The target was a BAG domain protein from Ceratobasidiaceae.

Target sequence: MQVISAAPWGSYAEYVHGMFQRTTHDSEWNLCQTASRTDPTEAHNDIQEALAELESRVDTFHFPDSLDFQQAPANGQVPQLADTKRNTAVNEHYKKLEELSNRLQRIKTKGDEAVRSSKADAIAQVQEELEELERRKMAVWHNVSLLMGR

Starting minibinder sequence: SNPELDQLYREILEAAREYRAARAEYLRAKAQARGRSREELRELLRLSQTVMDYGAKVKRLTRRFAFLLKFSPARRSPRYRARLREGERLARQV

Co-folded model of the target and the binder:
Amino acid sequence: MQVISAAPWGSYAEYVHGMFQRTTHDSEWNLCQTASRTDPTEAHNDIQEALAELESRVDTFHFPDSLDFQQAPANGQVPQLADTKRNTAVNEHYKKLEELSNRLQRIKTKGDEAVRSSKADAIAQVQEELEELERRKMAVWHNVSLLMGR
Amino acid sequence: SNPELDQLYREILEAAREYRAARAEYLRAKAQARGRSREELRELLRLSQTVMDYGAKVKRLTRRFAFLLKFSPARRSPRYRARLREGERLARQV
């Protein structure tokens, strides 16, 4: 997806960096604050790095048309994925998204509202991708269930 | 006026149209399939994946629009805020 995977994410990161560069050049404020406390630019860069990794993983991940499920429980619940070679890409994608969420949660905002808002937004984006994976897993299971009940 | 936001809004609307078209195709195929053949069920899965792709696209584009607007000089513009609300409405429907 040309606009989502390349230009918008790249333009987004460049746009945010331009804002911080202008603030640095346009204000004595940044010189004083850089010397004495946590620089909001550092936290913002950390958030940007996580979002760039999220974009890269989402853009390159291809959800498979088949999955290996563990044995279905008798109550009809969706079984968990088996730990097989076929499932490696999906299981790794889950793991990496969870690691991104944990990484974002560890970023210290120290009361900076812009950083706090950006961090919350980034965590929500990672969570939405985890939910999207779950929806796709459930769609595959539903299809498998129909085939088995034939 | 913000050309990047203008373009992004057009892309949201296009992705929403693509979602609706893909969903209509999926529903037609589902109504015609009797659930009898492996080929029919595999095609339904493929079509459902396409619907999910466009739904995710609407959501991702809308979030990008929201972020860019938040850090834009146009952040208080009623026009762009209305477009954000429309994108958010479309994203909830997918």
């Amino acid at each position: 997806m040309q606009v989502i995977s390349a230009a918008p994410w790249g333009s987004y990161a460049e746009y945010v960096h331009g804002m911080f560069q202008r603030t640095t050049h346009d204000s004595e404020w940044n010189l004083c604050q850089t010397a004495s406390r946590t620089d909001p630019t550092e936290a913002h860069n950390d958030i940007q790095e996580a979002l760039a990794e999220l974009e890269s993983r989402v853009d390159t991940f291809h959800f498979p048309d088949s999955l290996d499920f563990q044995q279905a429980p008798a109550n009809g619940q969706v079984p968990q994925l088996a730990d097989t070679k076929r499932n490696t890409a999906v299981n790794e994608h889950y793991k990496k998204l969870e690691e991104l969420s944990n990484r974002l949660q560890r970023i210290k905002t120290k009361g900076d509202e812009a950083v706090r808002s950006s961090k919350a937004d980034a965590i929500a984006q990672v969570q939405e991708e985890l939910e999207e994976l779950e929806r796709r897993k459930m769609a595959v299971w539903h299809n498998v269930s129909l085939l088995m009940g034939r | 006026s913000n050309p990047e936001l203008d373009q992004l809004y057009r892309e949201i609307l296009e992705a929403a149209r693509e979602y609706r078209a893909a969903r209509a195709e999926y529903l037609r195929a589902k109504a015609q399939a009797r659930g009898r053949s492996r080929e029919e069920l595999r095609e339904l899965l493929r079509l459902s994946q396409t619907v999910m792709d466009y739904g995710a696209k609407v959501k991702r584009l809308t979030r990008r629009f929201a972020f860019l607007l938040k850090f834009s000089p146009a952040r208080r513009s009623p026009r762009y805020r209305a477009r954000l609300r429309e994108g958010e409405r479309l994203a909830r429907q997918v």

All structures and binding outcomes described here were predicted from computed models of the binder with its target, and none was measured.

Relative to the starting sequence, F71->Y was predicted to make the design a better binder. In the binder's second helix, F71 had rested against target Y15 and M19. Y71 kept the contact with Y15, added one with S118, and hydrogen-bonded to target S117, D121 and the backbone of S118. Elsewhere, binder R63 exchanged its contact with target Q125 for a salt bridge to E129, and binder E4 hydrogen-bonded to target S11. The added hydroxyl probably suited a site offering polar partners beside an aromatic surface. This variant became the parent sequence for the next substitution.

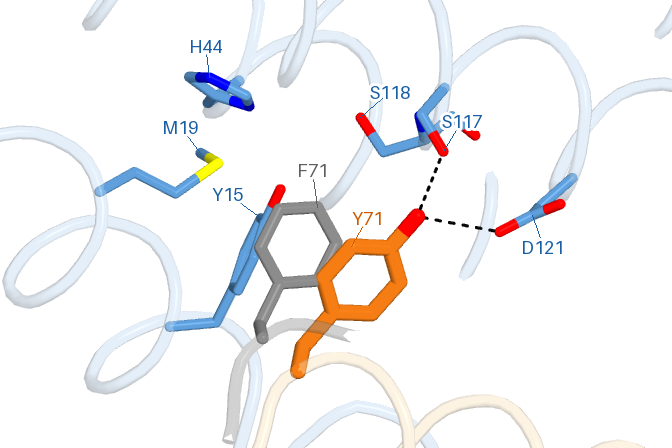
F71->Y, with the old side chain in gray, the new one in orange, and target residues including Y15, S117, S118 and D121 in blue. Each close-up shows one of several predicted models, with close polar atoms joined by dashes; only those that persist from model to model count as bonds in the text.

With L68->K applied, binding to the target was presumably enhanced. L68, also in the second helix, had touched target S11, whereas K68 found no lasting partner. The binder repositioned: its Y71 gained a hydrogen bond to the backbone of target S117, its E4 let go of S11, and its R64 lost a contact with target P8 and a salt bridge to E55. The benefit may have come indirectly from this new arrangement, since the lysine's own contacts did not explain it. The substitution was carried forward alongside Y71.

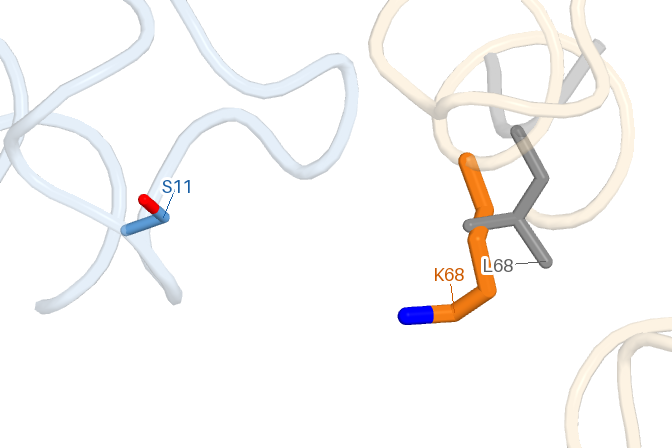
L68->K, shown with target S11.

Predicted binding by the R36->E variant resembled that of the parent sequence. Neither the arginine nor the glutamate at this binder loop position engaged the target consistently, so the charge reversal apparently had little to act on. R36 was retained.

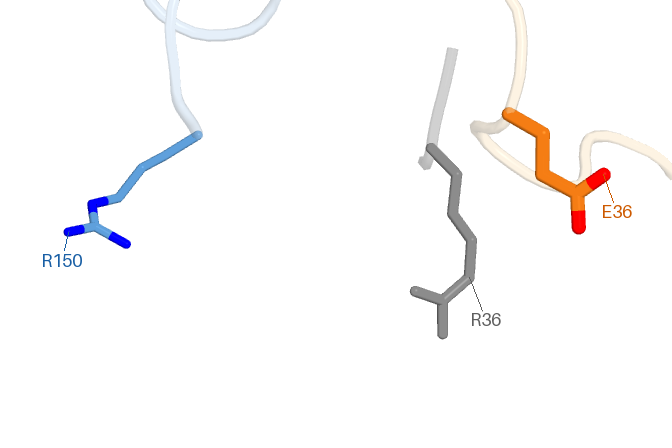
R36->E, shown with target R150.

The R64->H variant's affinity probably sank far below that of the parent sequence. In the parent, R64 of the second helix lay against target E55 and formed a salt bridge with D59. H64 instead touched target P8 and hydrogen-bonded to its backbone. The binder moved, breaking the salt bridges from its K59 to target E132 and from its R63 to E129, along with the contact between its R60 and E129. Shorter and mostly uncharged, histidine seemed unable to hold the helix against this acidic surface. It was not adopted.

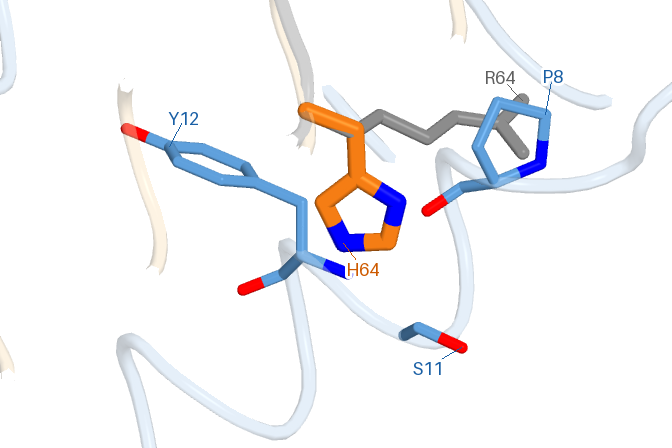
R64->H, with the old binder superimposed on the new pose and target P8, S11 and Y12 drawn.

Compared with the parent sequence, F67->H made the design a poorer binder in the prediction. F67, about a helical turn beyond R64, had nestled against target L51, S118 and D121, and H67 kept only L51. Binder R64 gained a salt bridge to target E55, but binder R63 lost its bridge to E129 and binder Y71 its hydrogen bond to the S117 backbone. The smaller, more polar ring probably filled this site less well, and F67 stayed.

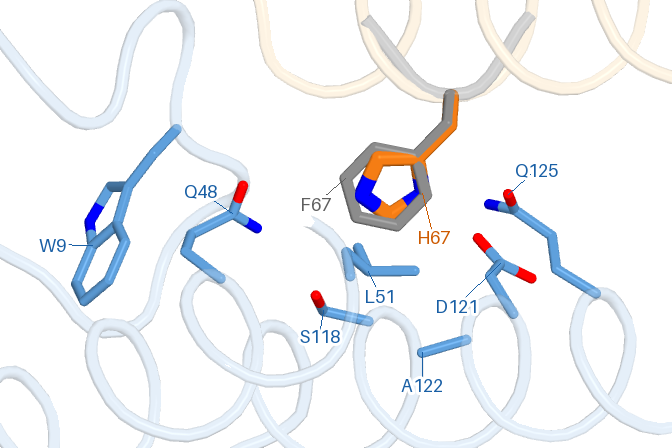
F67->H, shown with target residues including L51, S118 and D121.

After G35->Y, binding was expected to be maintained. The binder's loop glycine had no persistent contact with the target, and the tyrosine only grazed target R150. A large ring at the rim of the interface apparently buried too little surface to matter, and the parent sequence was unchanged.

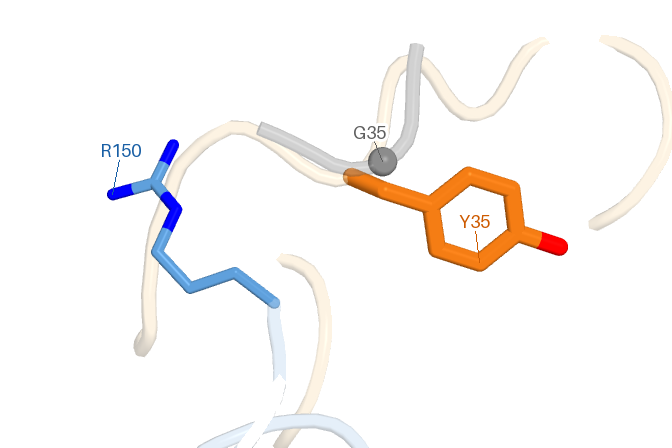
G35->Y, shown with target R150.

Modeled binding by the R64->L variant trailed that of the parent sequence by a wide margin. Leucine gave up the arginine's interactions with target E55 and D59 and settled against target W9 and Y12. As the binder reoriented, its F67 left target L51 and S118, and its R60 left E129. New interactions, including a hydrogen bond from binder Y26 to target N143, evidently did not compensate. Like histidine, leucine lacked the long, positively charged side chain that appeared to set the helix in place, and it was discarded.

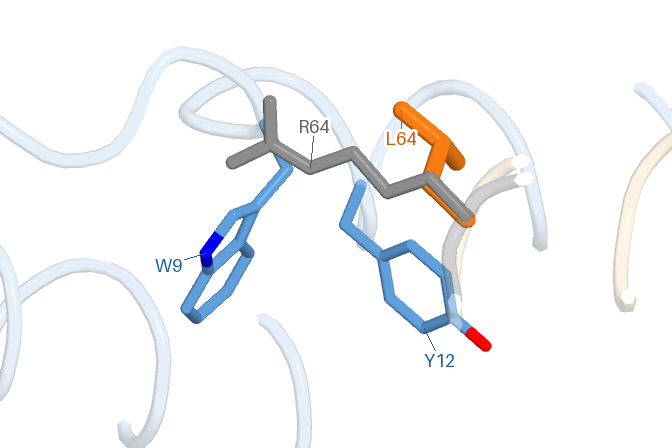
R64->L, with the old binder overlaid on the new pose and target W9 and Y12 drawn.

The L41->D variant's affinity probably stayed level with that of the parent sequence. Near the start of the binder's second helix, L41 had leaned on target L147, whereas D41 formed a salt bridge with target R150. Binder R64 also gained a bridge to target E55, and binder Y71 added packing against D121. The new interactions may simply have offset the lost nonpolar contact. L41 was kept.

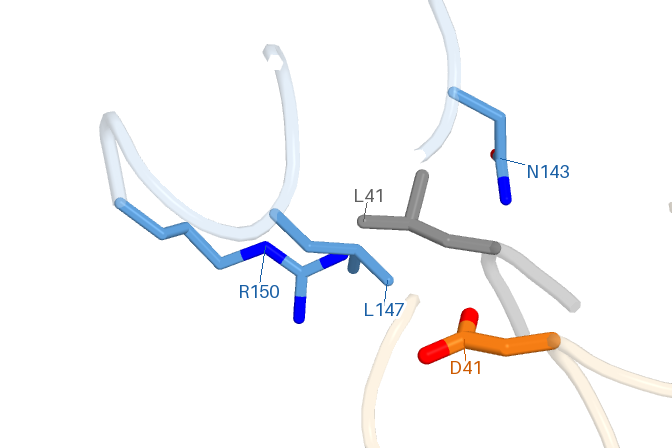
L41->D, shown with target N143, L147 and R150.

Against the parent sequence, R38->I was predicted to give an equivalent binder. R38, at the same end of the helix, had only brushed target L147, and isoleucine made firmer contact with it. Pairing these nonpolar side chains was chemically reasonable, but the contact was perhaps too peripheral to count. The substitution was not carried forward.

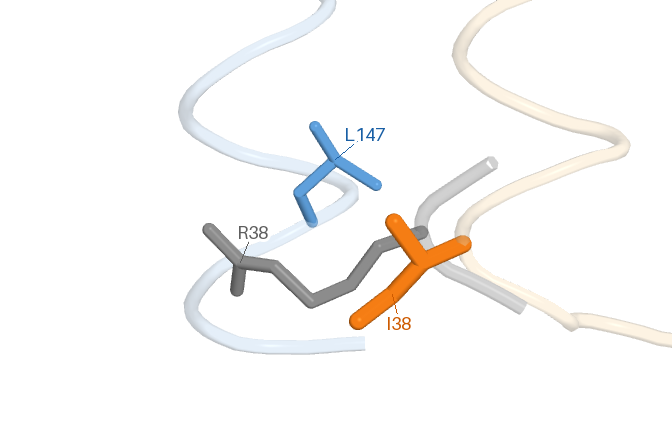
R38->I, shown with target L147.

With L45->F in place, binding was presumably strengthened. L45, in the second helix, had contacted only target N143, while F45 extended over A139 and V140 as well. Binder L41 also gained a contact with target R150. Broader coverage of this partly nonpolar stretch of target helix may have contributed, although the contacts alone did not establish the cause. F45 joined K68 and Y71 in the parent sequence.

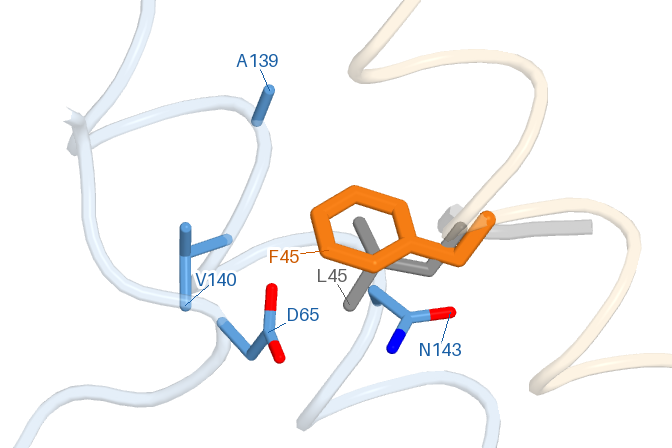
L45->F, shown with target D65, A139, V140 and N143.

Computed binding by the R64->Y variant fell short of that of the parent sequence. Tyrosine lay against target P8 and W9 in place of the arginine's partners, E55 and D59. The binder again changed position, its F67 picking up target W9 and Y12 and its R60 losing E129. Every replacement tried at position 64 had thus left the acidic patch for the target's N-terminal segment, suggesting that neither aromatic nor aliphatic packing could stand in for the salt bridge. R64 was retained.

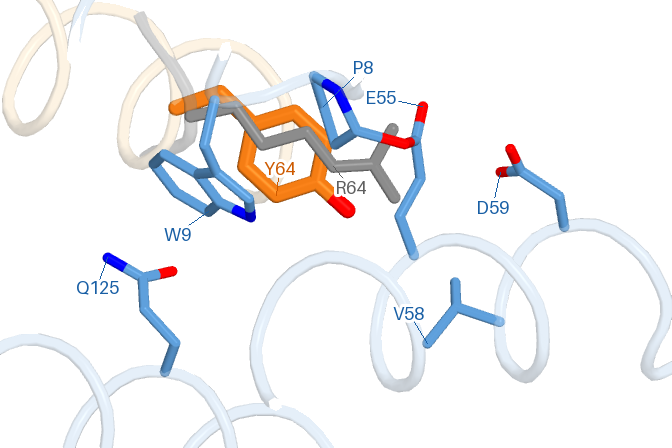
R64->Y, shown with target residues including P8, W9, E55 and D59.

The F67->L variant's affinity likely dropped below that of the parent sequence. L67 touched target D121 and Q125 but lacked the phenylalanine's contacts with L51 and S118. Binder K59 lost its salt bridge to target E132, binder Y71 its packing against S117, and binder R36 its backbone hydrogen bond to R150, although binder R64 gained a bridge to E55. Taken with the histidine result, this suggested that the site needed a side chain both large and nonpolar. F67 again stayed.

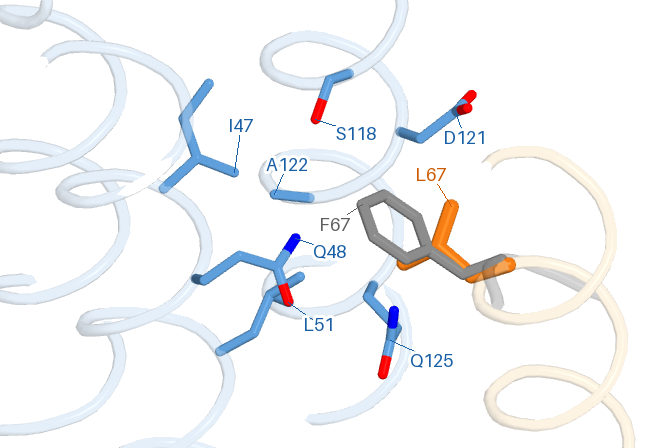
F67->L, shown with target residues including L51, S118, D121 and Q125.

Relative to the parent sequence, P73->I left the design an equally good binder in the model. P73, in the loop after the second helix, had rested on target S11 and Y12, whereas isoleucine made only glancing contact with target Y15. The proline's contacts therefore seemed to contribute little. The parent sequence was kept.

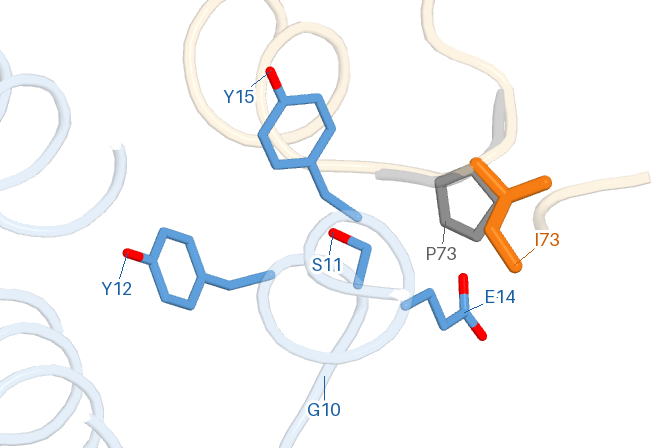
P73->I, shown with target residues including S11, Y12 and Y15.

With Q49->Y introduced, binding was presumably preserved. In the second helix, Q49 had lightly touched target F63, P64 and R136. Y49 spread across target R136, A139, V140 and N143 and hydrogen-bonded to N143. However, binder F45 moved from A139 and V140 to target L146 and L147, and binder R36 lost its backbone hydrogen bond to R150. The tyrosine appeared largely to take over surface that F45 had already covered, and it was not adopted.

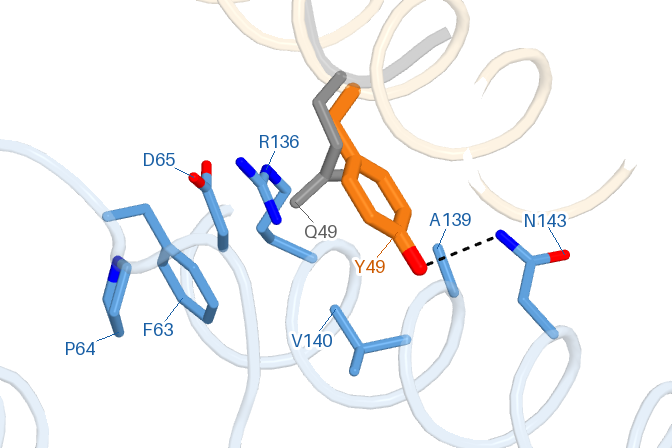
Q49->Y, shown with target residues including R136, A139, V140 and N143.

Binding by the R36->H variant was predicted to match that of the parent sequence. In this parent, binder R36 touched target R150 and hydrogen-bonded to it through its own backbone, while H36 had no regular partner. As with the glutamate variant, this loop position seemed to matter little, and R36 remained.

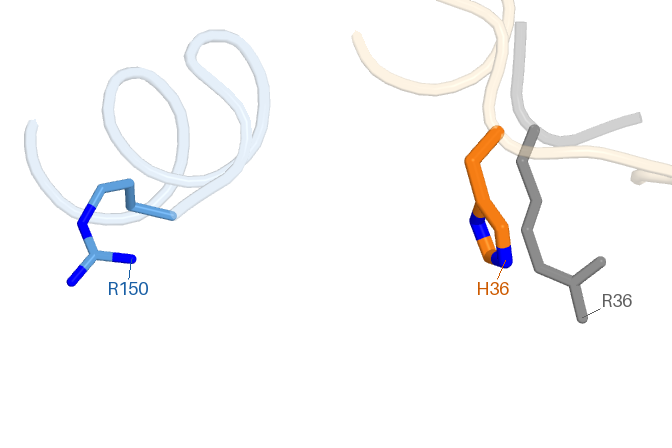
R36->H, shown with target R150.

The P73->G variant's affinity probably remained close to that of the parent sequence. Glycine lost the proline's contacts with target S11 and Y12, and the binder shifted, releasing its R36 and L41 from target R150. That these losses carried no apparent cost supported a minor role for the loops at both ends of the helix. P73 was retained.

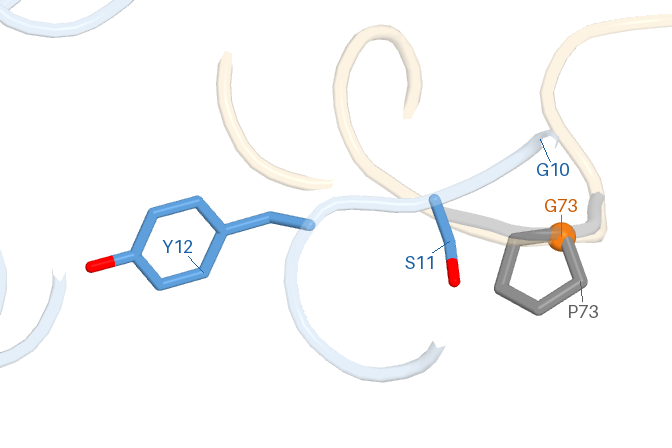
P73->G, shown with target G10, S11 and Y12.

Set against the parent sequence, R75->Q was expected to yield a comparable binder. Neither residue at this position in the binder's loop held a stable contact with the target, which probably explained why removing the charge had no evident effect. The parent sequence was not changed.

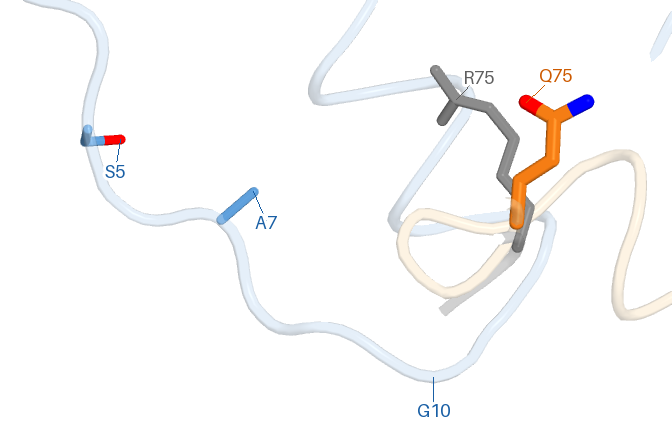
R75->Q, shown with target S5, A7 and G10.

With F45->A applied, predicted binding was maintained. Alanine kept the contact with target N143 but lost those that the phenylalanine had made with A139 and V140. The contacts did not explain this result: A45 touched the same target residue as the original leucine, yet the variant performed about as well as its phenylalanine parent. The earlier gain from L45->F therefore could not be attributed simply to a larger side chain. F45 was kept.

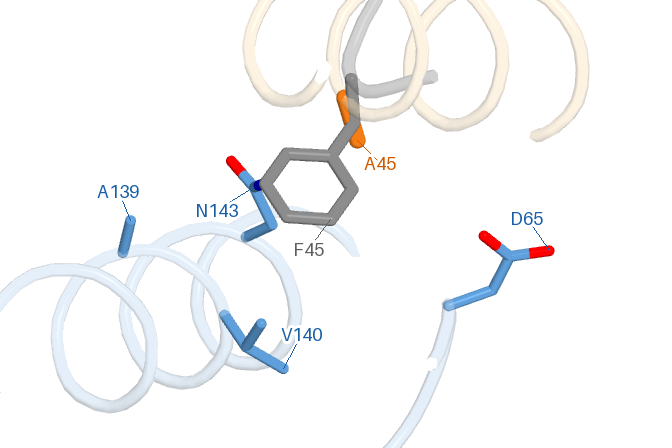
F45->A, shown with target D65, A139, V140 and N143.

The best design overall combined F71->Y, L68->K and L45->F. It was predicted to bind far better than the starting sequence, and its interface was modeled with confidence.

Final sequence: SNPELDQLYREILEAAREYRAARAEYLRAKAQARGRSREELRELFRLSQTVMDYGAKVKRLTRRFAFKLKYSPARRSPRYRARLREGERLARQV

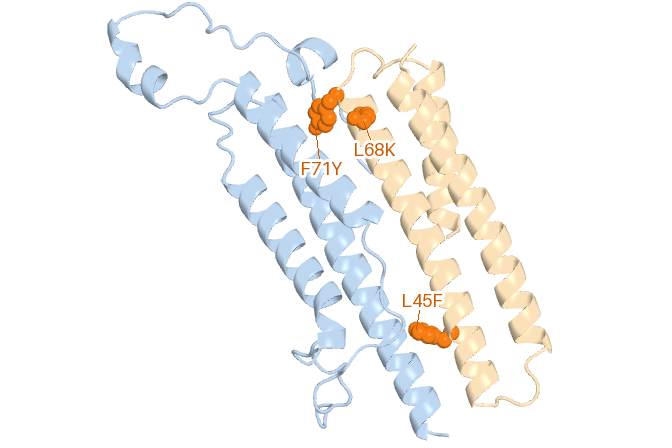
The whole final complex, with the target in pale blue, the binder in pale orange and the side chains that differ from the start as orange spheres.

The predictions favored a binder that presented a positively charged helical face to the target's acidic surface, with aromatic residues immediately beyond it. Three binder positions appeared to carry the interface. Position 64 called for arginine, paired with target D59 and lying against E55. Position 67 called for a large, nonpolar ring against target L51, S118 and D121. Position 71 favored tyrosine over phenylalanine, with hydrogen bonds to target S117, S118 and D121. Binder D53, K59, R60, R63 and K70 supplied supporting salt bridges, with D53 paired to target R136, K59 to E132, R60 and R63 to E129, and K70 to D121, although none of these was tested by substitution.

The models also preferred lysine to leucine at binder position 68, apparently for indirect reasons, and phenylalanine to leucine at position 45, where alanine did about as well as phenylalanine. The substitutions tried at binder positions 35, 36, 38, 41, 49, 73 and 75 made little difference, even when they added contacts. The changes to avoid were uncharged replacements for R64, which drew the binder into other poses, and smaller or more polar replacements for F67.